The target was the sporulation protein YabP from Eubacteriales.

Target sequence: MTDERKSSTKTPHSLILENRKLLTATGVSNVDSFDEDTIIAYTDLGEIVIKGKGLHISKLNLETGEMNLDGEINSVSYSENQSASTGFFSKLFK

Starting nanobody, numbered sequentially along the chain: QVQLQESGGGLVQAGGSLRLSCAASGSISSSDLMGWYRQAPGKQREFVAISQGGSESAAGSVKGRFTISRDNAKNTVYLQMNSLEPEDTAVYYCNVQVNYDQYWGQGTQVTVSA

This is the structural model for those sequences.
Amino acid sequence: MTDERKSSTKTPHSLILENRKLLTATGVSNVDSFDEDTIIAYTDLGEIVIKGKGLHISKLNLETGEMNLDGEINSVSYSENQSASTGFFSKLFK
Amino acid sequence: QVQLQESGGGLVQAGGSLRLSCAASGSISSSDLMGWYRQAPGKQREFVAISQGGSESAAGSVKGRFTISRDNAKNTVYLQMNSLEPEDTAVYYCNVQVNYDQYWGQGTQVTVSA
């Protein structure tokens, strides 16, 4: 049995960003929101916020935790969820 | 407690079109992510398209041929499939993500004959 395959959605989180145009992420558990300017997703290390222009999710496998996106990527940042620092989180839910 | 109802699959000749529908019931917001995945025999399930609040993304292999759309009031997502090719043959699954929970439909078979 491969019950640990469900745990392997706990694949270590990594990001590979190429030429500010292609982003490959692992360890992504959910996509919180997306549009052409902003993609927000959950990882074991917190919420990742990707901002840019013309963002497009080209591959997404939430069983394995893989996400690829393309576009013009301007910033990548992390925000901690409720179980971490609450300062940024409070501003987000204003 | 999301219930998903898929429809629209079937047999179609290459070059043809089909429109898939997936109606979600229960506690669904227009901001919840809805989408389509497919699984061909012997292959892993792959992303086809997703929609959230009027934003849309589609896999590169179907971009330009498949169009996802969403009904504003009915929490229903559609997949318009044009210029179908035999390689599009698969079971197509509806997916909705509410918070951390994912819900899947039972799948609808799409078969494209040469």

All structures and outcomes described here were computed predictions, not laboratory measurements.

## Round 1

L33V+S57D altered two binder loops. Leu33 in CDR1 had rested against target Val31 and Phe34, while Ser57 in CDR2 lay against target Ile57 and hydrogen-bonded to its backbone. With these edits, affinity was predicted to decrease, and the starting nanobody remained the working design. The variant could not be placed reliably. Valine may have been too short, or aspartate poorly suited to pairing with the backbone.

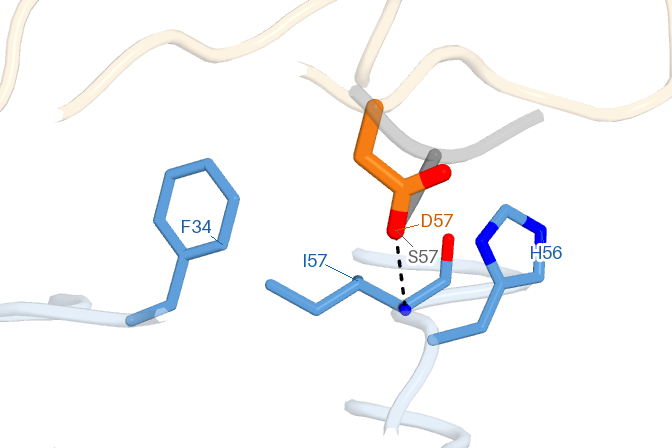
S57D near target Phe34, His56 and Ile57, with the old side chain gray, the new one orange and target residues blue. Dashes in these pictures mark polar contacts in a single prediction; the text follows the consensus of the predictions, so the two can differ.

## Round 2

I50M+A58H+Q102Y replaced binder Ile50, which met target Phe34; Ala58, which grazed target Ile57 and Ser58; and Gln102 in CDR3, which met target Leu62. Against the working design, predicted binding was far weaker, and the edits were dropped. No dependable binding mode emerged. The longer or bulkier side chains may have crowded the interface.

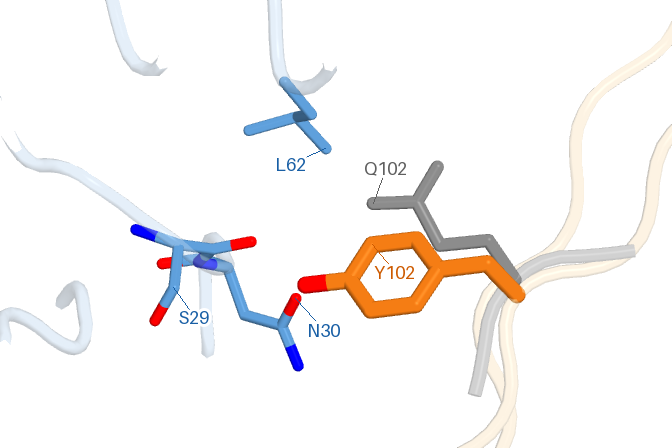
Q102Y laid onto the earlier pose, near target Ser29, Asn30 and Leu62.

## Round 3

V98I+Y100R changed CDR3, where Val98 had no consistent target contact and Tyr100 leaned on target Tyr42. For predicted binding, the pair was beneficial, and it entered the working design. Ile98 still made no regular contact. Arg100 kept the Tyr42 contact and hydrogen-bonded through its backbone to target Asn30, while binder Tyr37 and Trp104 gained contacts with target Leu62. The loop may have seated better, although neither edit was tested alone.

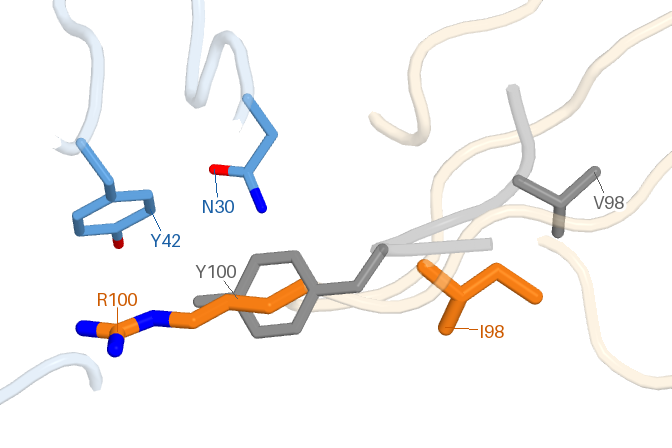
Y100R and V98I with target Asn30 and Tyr42.

## Round 4

S31R+E56T replaced binder Ser31, a CDR1 residue without lasting target contact, and Glu56, which brushed target Phe34 and His56 from CDR2. With the binder so modified, its predicted affinity rose, and both edits were kept. Arg31 only skimmed target Ser33, Thr56 skimmed Phe34, and binder Trp104 lost its Leu62 contact. These contacts did not explain the gain, but a more positive binder may have suited a surface bearing Asp32 and Asp35.

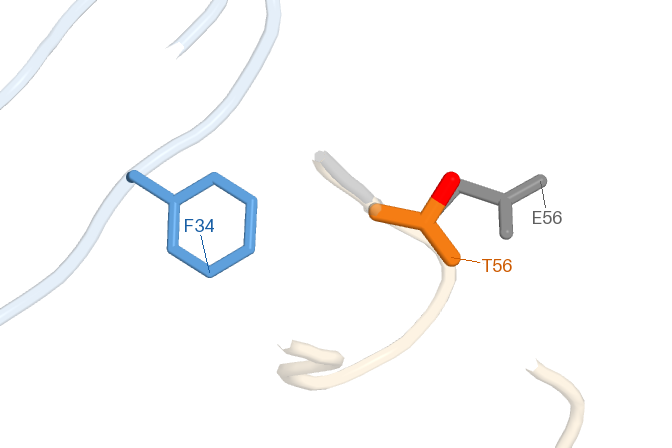
E56T beside target Phe34.

## Round 5

I50Y+S55R+Q102N altered binder Ile50 and Ser55, both against target Phe34, with Ser55 also meeting Asp35. Gln102 now only grazed target Asn30 and Leu62. The edits were predicted to destabilize the complex greatly and were discarded. The binding geometry was uncertain. Tyrosine and arginine may have been too large for the space around Phe34, even with an aspartate nearby to attract the arginine.

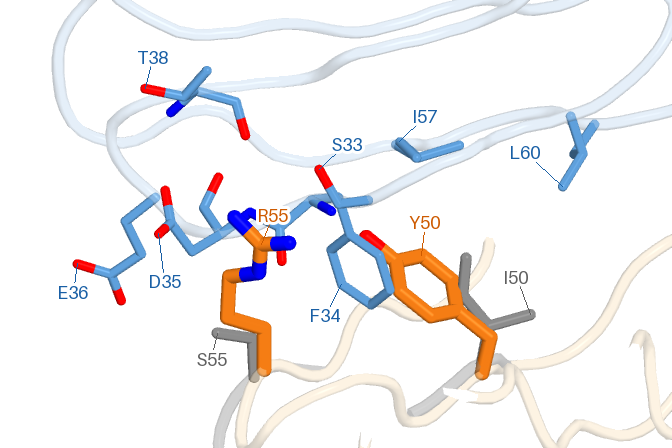
I50Y and S55R laid onto the earlier pose, near target Phe34, Asp35 and Ile57.

## Round 6

S57A+Q97L removed two polar binder side chains. Ser57 had bonded to the backbone of target Ile57, and Gln97 in CDR3 had hydrogen-bonded to target Asn30 and the Val31 backbone. After these edits, the binder was expected to hold the target far more loosely, so neither was kept. No reliable placement was found. Lost hydrogen bonding was a plausible cause, but either site could have been responsible.

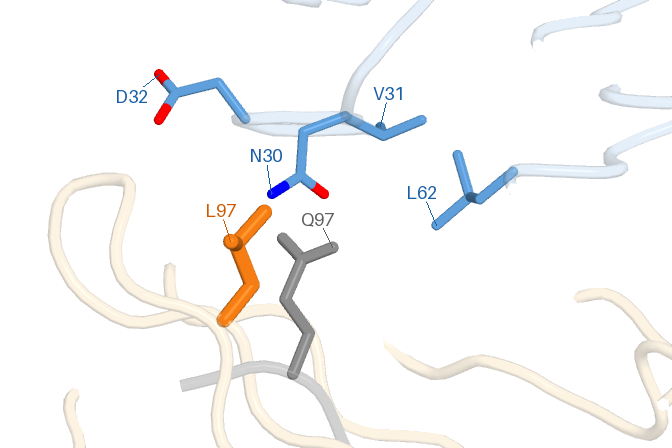
Q97L near target Asn30, Val31, Asp32 and Leu62.

## Round 7

S51N+S57R replaced binder Ser51, a CDR2 residue in faint contact with target Phe34, and Ser57, the partner of the target Ile57 backbone. With this pair, affinity was predicted to decrease sharply, and the working design stood. The modelled complex was too uncertain to assign contacts. Arginine probably could not reproduce the close approach of a small hydroxyl to the target strand.

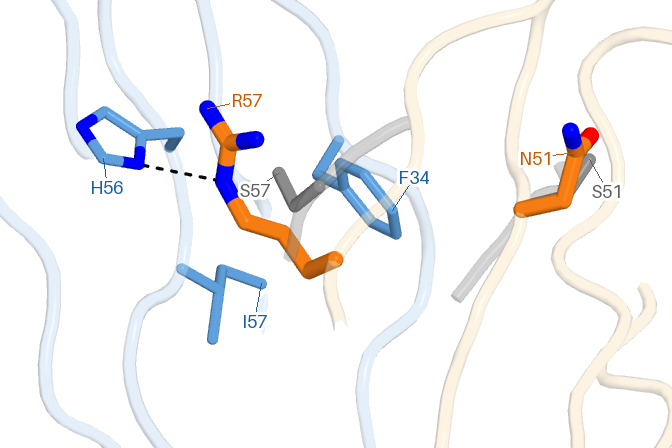
S57R and S51N near target Phe34, His56 and Ile57.

## Round 8

T56Y+S57A changed adjacent binder residues: Thr56, which brushed target Phe34, and Ser57, bonded to target Ile57. Compared with the working design, predicted binding was much weaker, and the pair was rejected. Tyr56 still only brushed Phe34. Ala57 settled against Phe34 without the Ile57 hydrogen bond, and binder Lys63 lost contact with target His56. Nonpolar contact apparently could not replace the serine's bond.

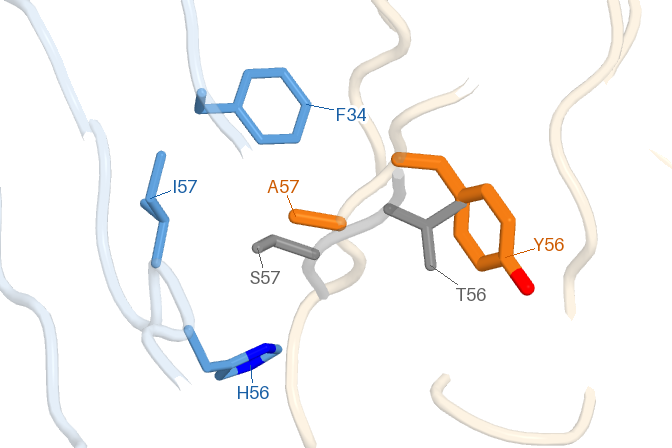
S57A and T56Y with target Phe34, His56 and Ile57.

## Round 9

S57A+A58N+Q97N involved three hydrogen-bonding binder residues. Ser57 had bonded to target Ile57, the Ala58 backbone to target His56, and Gln97 to target Asn30 and Val31. For predicted binding, the set was strongly detrimental and was not retained. The binder shifted, and its Lys63 again lost target His56. Asn58 preserved the backbone bond, but Ala57 made only glancing contacts and Asn97 scarcely reached Asn30. Shortening both side chains probably loosened two anchor points.

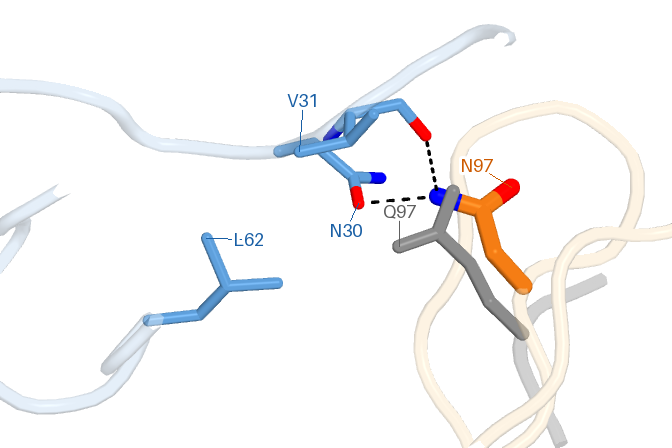
Q97N near target Asn30, Val31 and Leu62.

## Round 10

R31Y+L33Y placed aromatic rings in CDR1, where binder Arg31 had grazed target Ser33 and Leu33 had met target Val31 and Phe34. With the binder modified in this way, predicted affinity fell steeply, and the edits were dropped. Tyr31 found no regular partner, and Tyr33 retained only Val31. Binder Gln52 lost its bond to the target Asp32 backbone, and binder Lys63 left target His56. The larger ring at position 33 may have displaced neighboring CDR2.

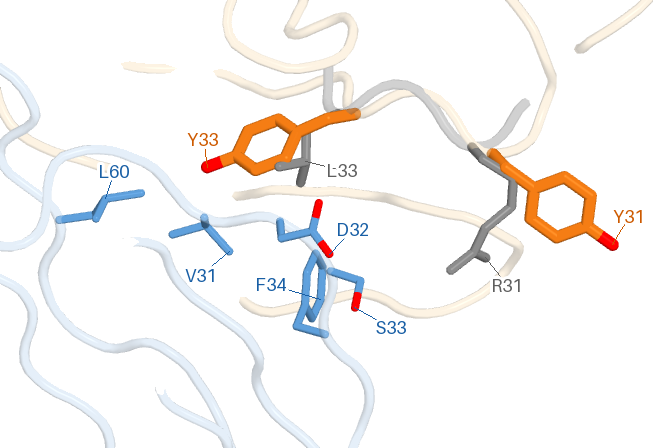
L33Y and R31Y near target Val31, Asp32, Ser33 and Phe34.

## Round 11

L33I+Q97L+Y103R replaced binder Leu33, against target Val31 and Phe34; Gln97, bonded to target Asn30 and Val31; and Tyr103, a CDR3 residue without consistent contact. The combination was predicted to stabilize the complex and became the working design. Ile33 kept both contacts, Arg103 made no steady ones, and binder Lys63 lost target His56. Leu97 traded the glutamine's hydrogen bonds for hydrophobic contact with target Leu62. Those bonds were thus dispensable here, suggesting that S57A had driven the loss in round 6.

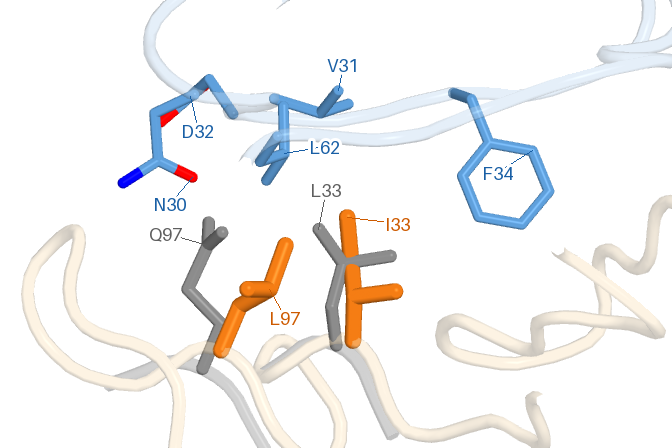
L33I and Q97L with target Asn30, Val31, Phe34 and Leu62.

## Round 12

S51T+A58S modestly enlarged two CDR2 residues. Binder Ser51 had brushed target Phe34, and Ala58 had brushed target Ile57 and Ser58. After the edits, the binder was expected to hold the target about as tightly as before, and the working design was unchanged. Thr51 remained peripheral. Ser58 bonded to target His56 through its backbone, as alanine had done earlier, so the new hydroxyl probably added little.

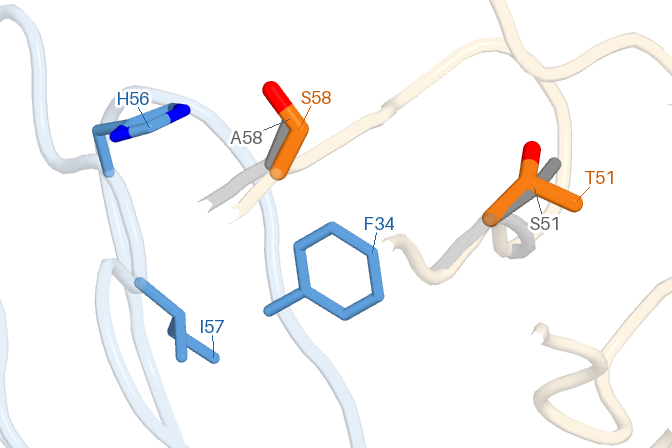
A58S and S51T near target Phe34, His56 and Ile57.

## Round 13

I50S+T56V replaced binder Ile50, which lay against target Phe34, and Thr56, which grazed target Phe34 and His56. With these edits, affinity was predicted to drop markedly, and they were discarded. The variant had no trustworthy placement. Serine probably left Phe34 poorly covered. Taken with the methionine and tyrosine variants, this suggested a need for isoleucine's particular shape, although each had carried other edits.

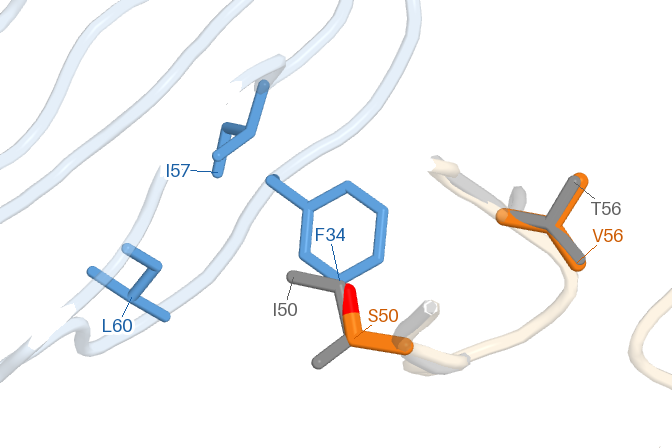
I50S and T56V laid onto the earlier pose, near target Phe34, Ile57 and Leu60.

## Round 14

I33L+L97N+R100Y restored two starting residues and made position 97 polar. Binder Ile33 had met target Val31 and Phe34, Leu97 had met target Leu62, and Arg100 had contacted and hydrogen-bonded to target Asn30 and Tyr42. Relative to the working design, predicted binding was far weaker, and the set was rejected. No dependable complex was obtained. Asparagine perhaps offered neither leucine's hydrophobic surface nor glutamine's reach, and losing Arg100 may have compounded this.

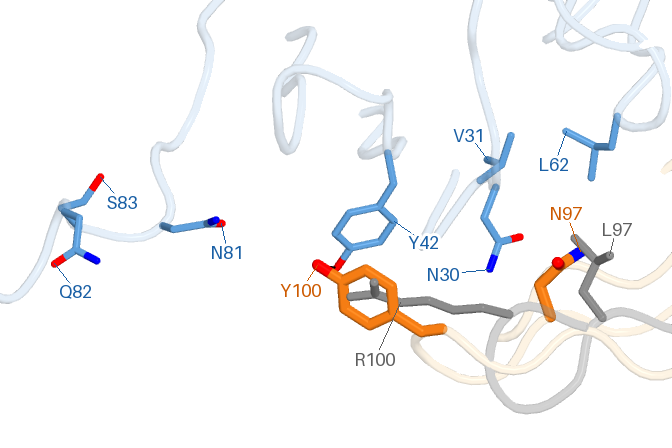
R100Y and L97N near target Asn30, Val31, Tyr42 and Leu62.

## Round 15

I28V+S51T+A58S combined the round 12 pair with an edit at Ile28, a CDR1 residue lacking regular target contact. Binder Ser51 had skimmed target Phe34, and Ala58 target Ile57 and Ser58. For predicted binding, the set was neutral and was not adopted. Val28 also made no steady contact, and the other two behaved as before, suggesting that I28V had little effect.

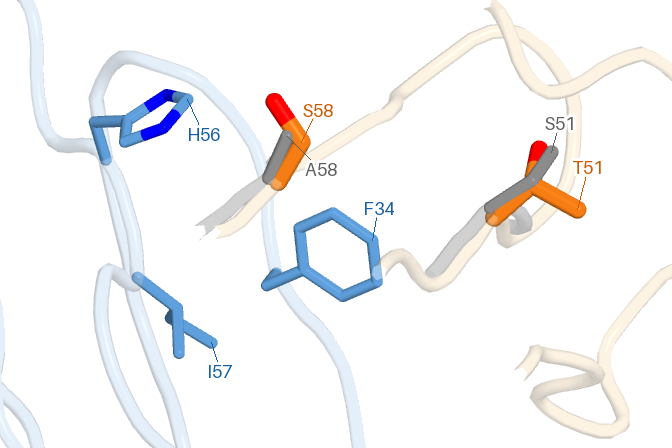
A58S and S51T beside target Phe34, His56 and Ile57.

## Round 16

I28V+S51T+D101R changed binder Ile28, without steady contact; Ser51, at the margin of target Phe34; and Asp101 in CDR3, which grazed target Asn30. With these modifications, predicted affinity rose, and all three joined the working design. Contacts were essentially unchanged and did not account for the gain. Because the first two edits had belonged to a neutral set, D101R was the likeliest contributor, perhaps through charge reversal near an acidic target.

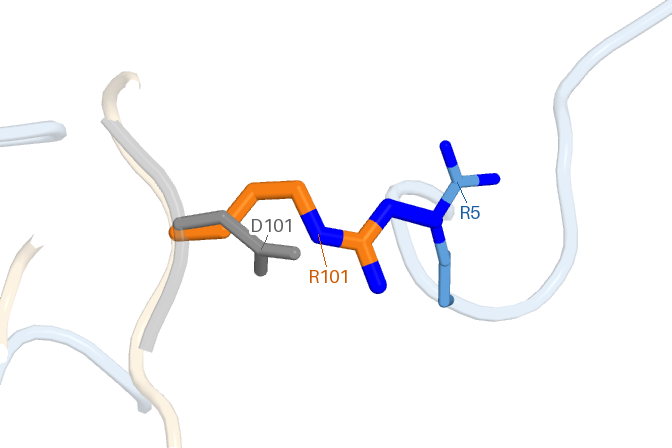
D101R with target Arg5, the old binder laid onto the new pose.

## Round 17

L97I+R100K made two conservative CDR3 substitutions. Binder Leu97 had met target Leu62, while Arg100 lay against target Asn30 and Tyr42 and bonded to Asn30 through its backbone. The pair was predicted to leave the stability of the complex about the same and was not carried forward. Ile97 and Lys100 reproduced all these contacts, suggesting that side-chain class mattered more than exact identity here.

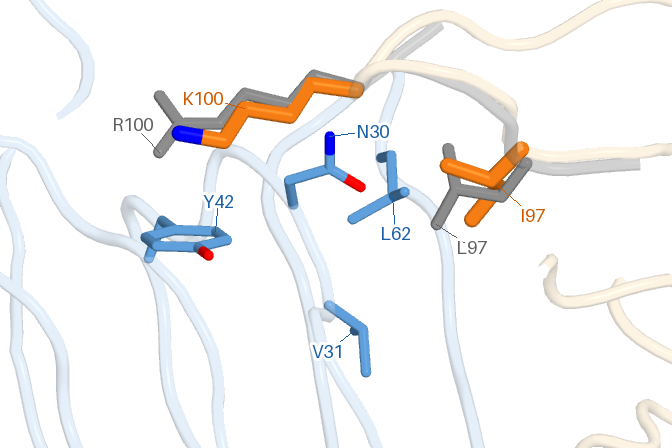
R100K and L97I with target Asn30, Val31, Tyr42 and Leu62.

## Round 18

S57N+A59R replaced binder Ser57, bonded to the target Ile57 backbone, and Ala59, which brushed target Ser58 from CDR2. After these edits, the binder was expected to hold the target much more loosely, and the working design stood. The variant could not be positioned with confidence. Although asparagine can hydrogen-bond, it probably lacked serine's fit, and Arg59 may have added crowding.

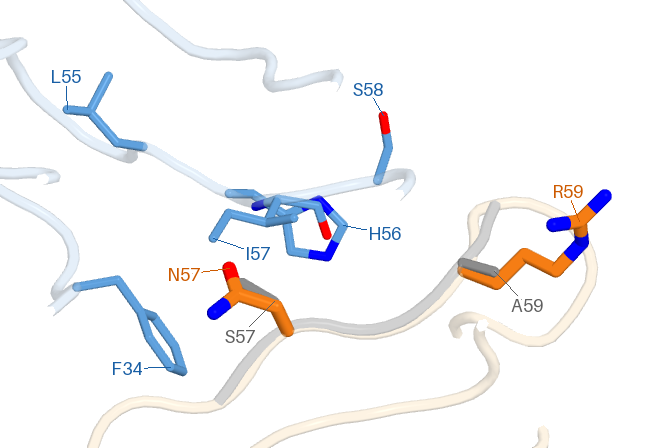
S57N and A59R laid onto the earlier pose, near target His56, Ile57 and Ser58.

## What the predictions favored

The best design came from round 16 and carried I28V+S31R+L33I+S51T+E56T+Q97L+V98I+Y100R+D101R+Y103R. It was predicted to bind far better than the starting nanobody, with a confidently modelled interface.

Final sequence: QVQLQESGGGLVQAGGSLRLSCAASGSVSSRDIMGWYRQAPGKQREFVAITQGGSTSAAGSVKGRFTISRDNAKNTVYLQMNSLEPEDTAVYYCNVLINRRQRWGQGTQVTVSA

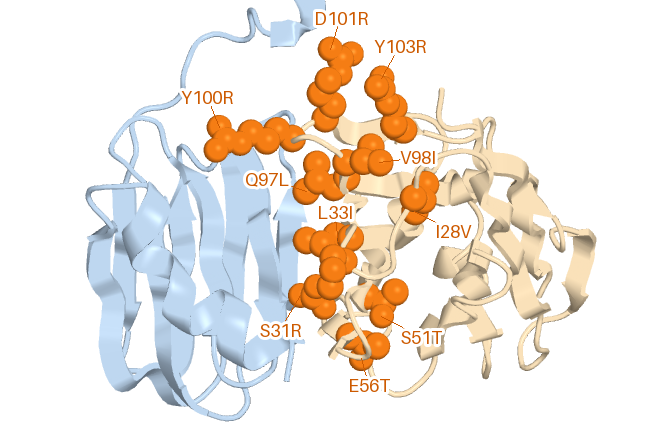
The final complex, with the target pale blue, the binder pale orange and side chains that differ from the start as orange spheres.

The predictions favored a close fit around target Phe34, supplied by binder Ile33, Ile50, Gln52 and Ser55, with Gln52 also bonding to the target backbone at Asp32 and Phe34. Along the target strand from His56 to Leu60, they favored the small hydroxyl of binder Ser57 and a small residue at 58. Framework Phe47, never edited, covered target Ile57 through Leu60. In CDR3, leucine or isoleucine at 97 suited target Leu62, which binder Gln102 also contacted, and arginine or lysine at 100 suited target Asn30 and Tyr42.

Every predicted gain included a new arginine, at binder position 31, 100, 101 or 103, suggesting that positive charge helped at the periphery. Variants with arginine at 55, 57 or 59 fared poorly. Although edits were always combined, the predictions most consistently argued against replacing binder Ser57 or Ile50, and also disfavored tyrosine at 33 and asparagine at 97.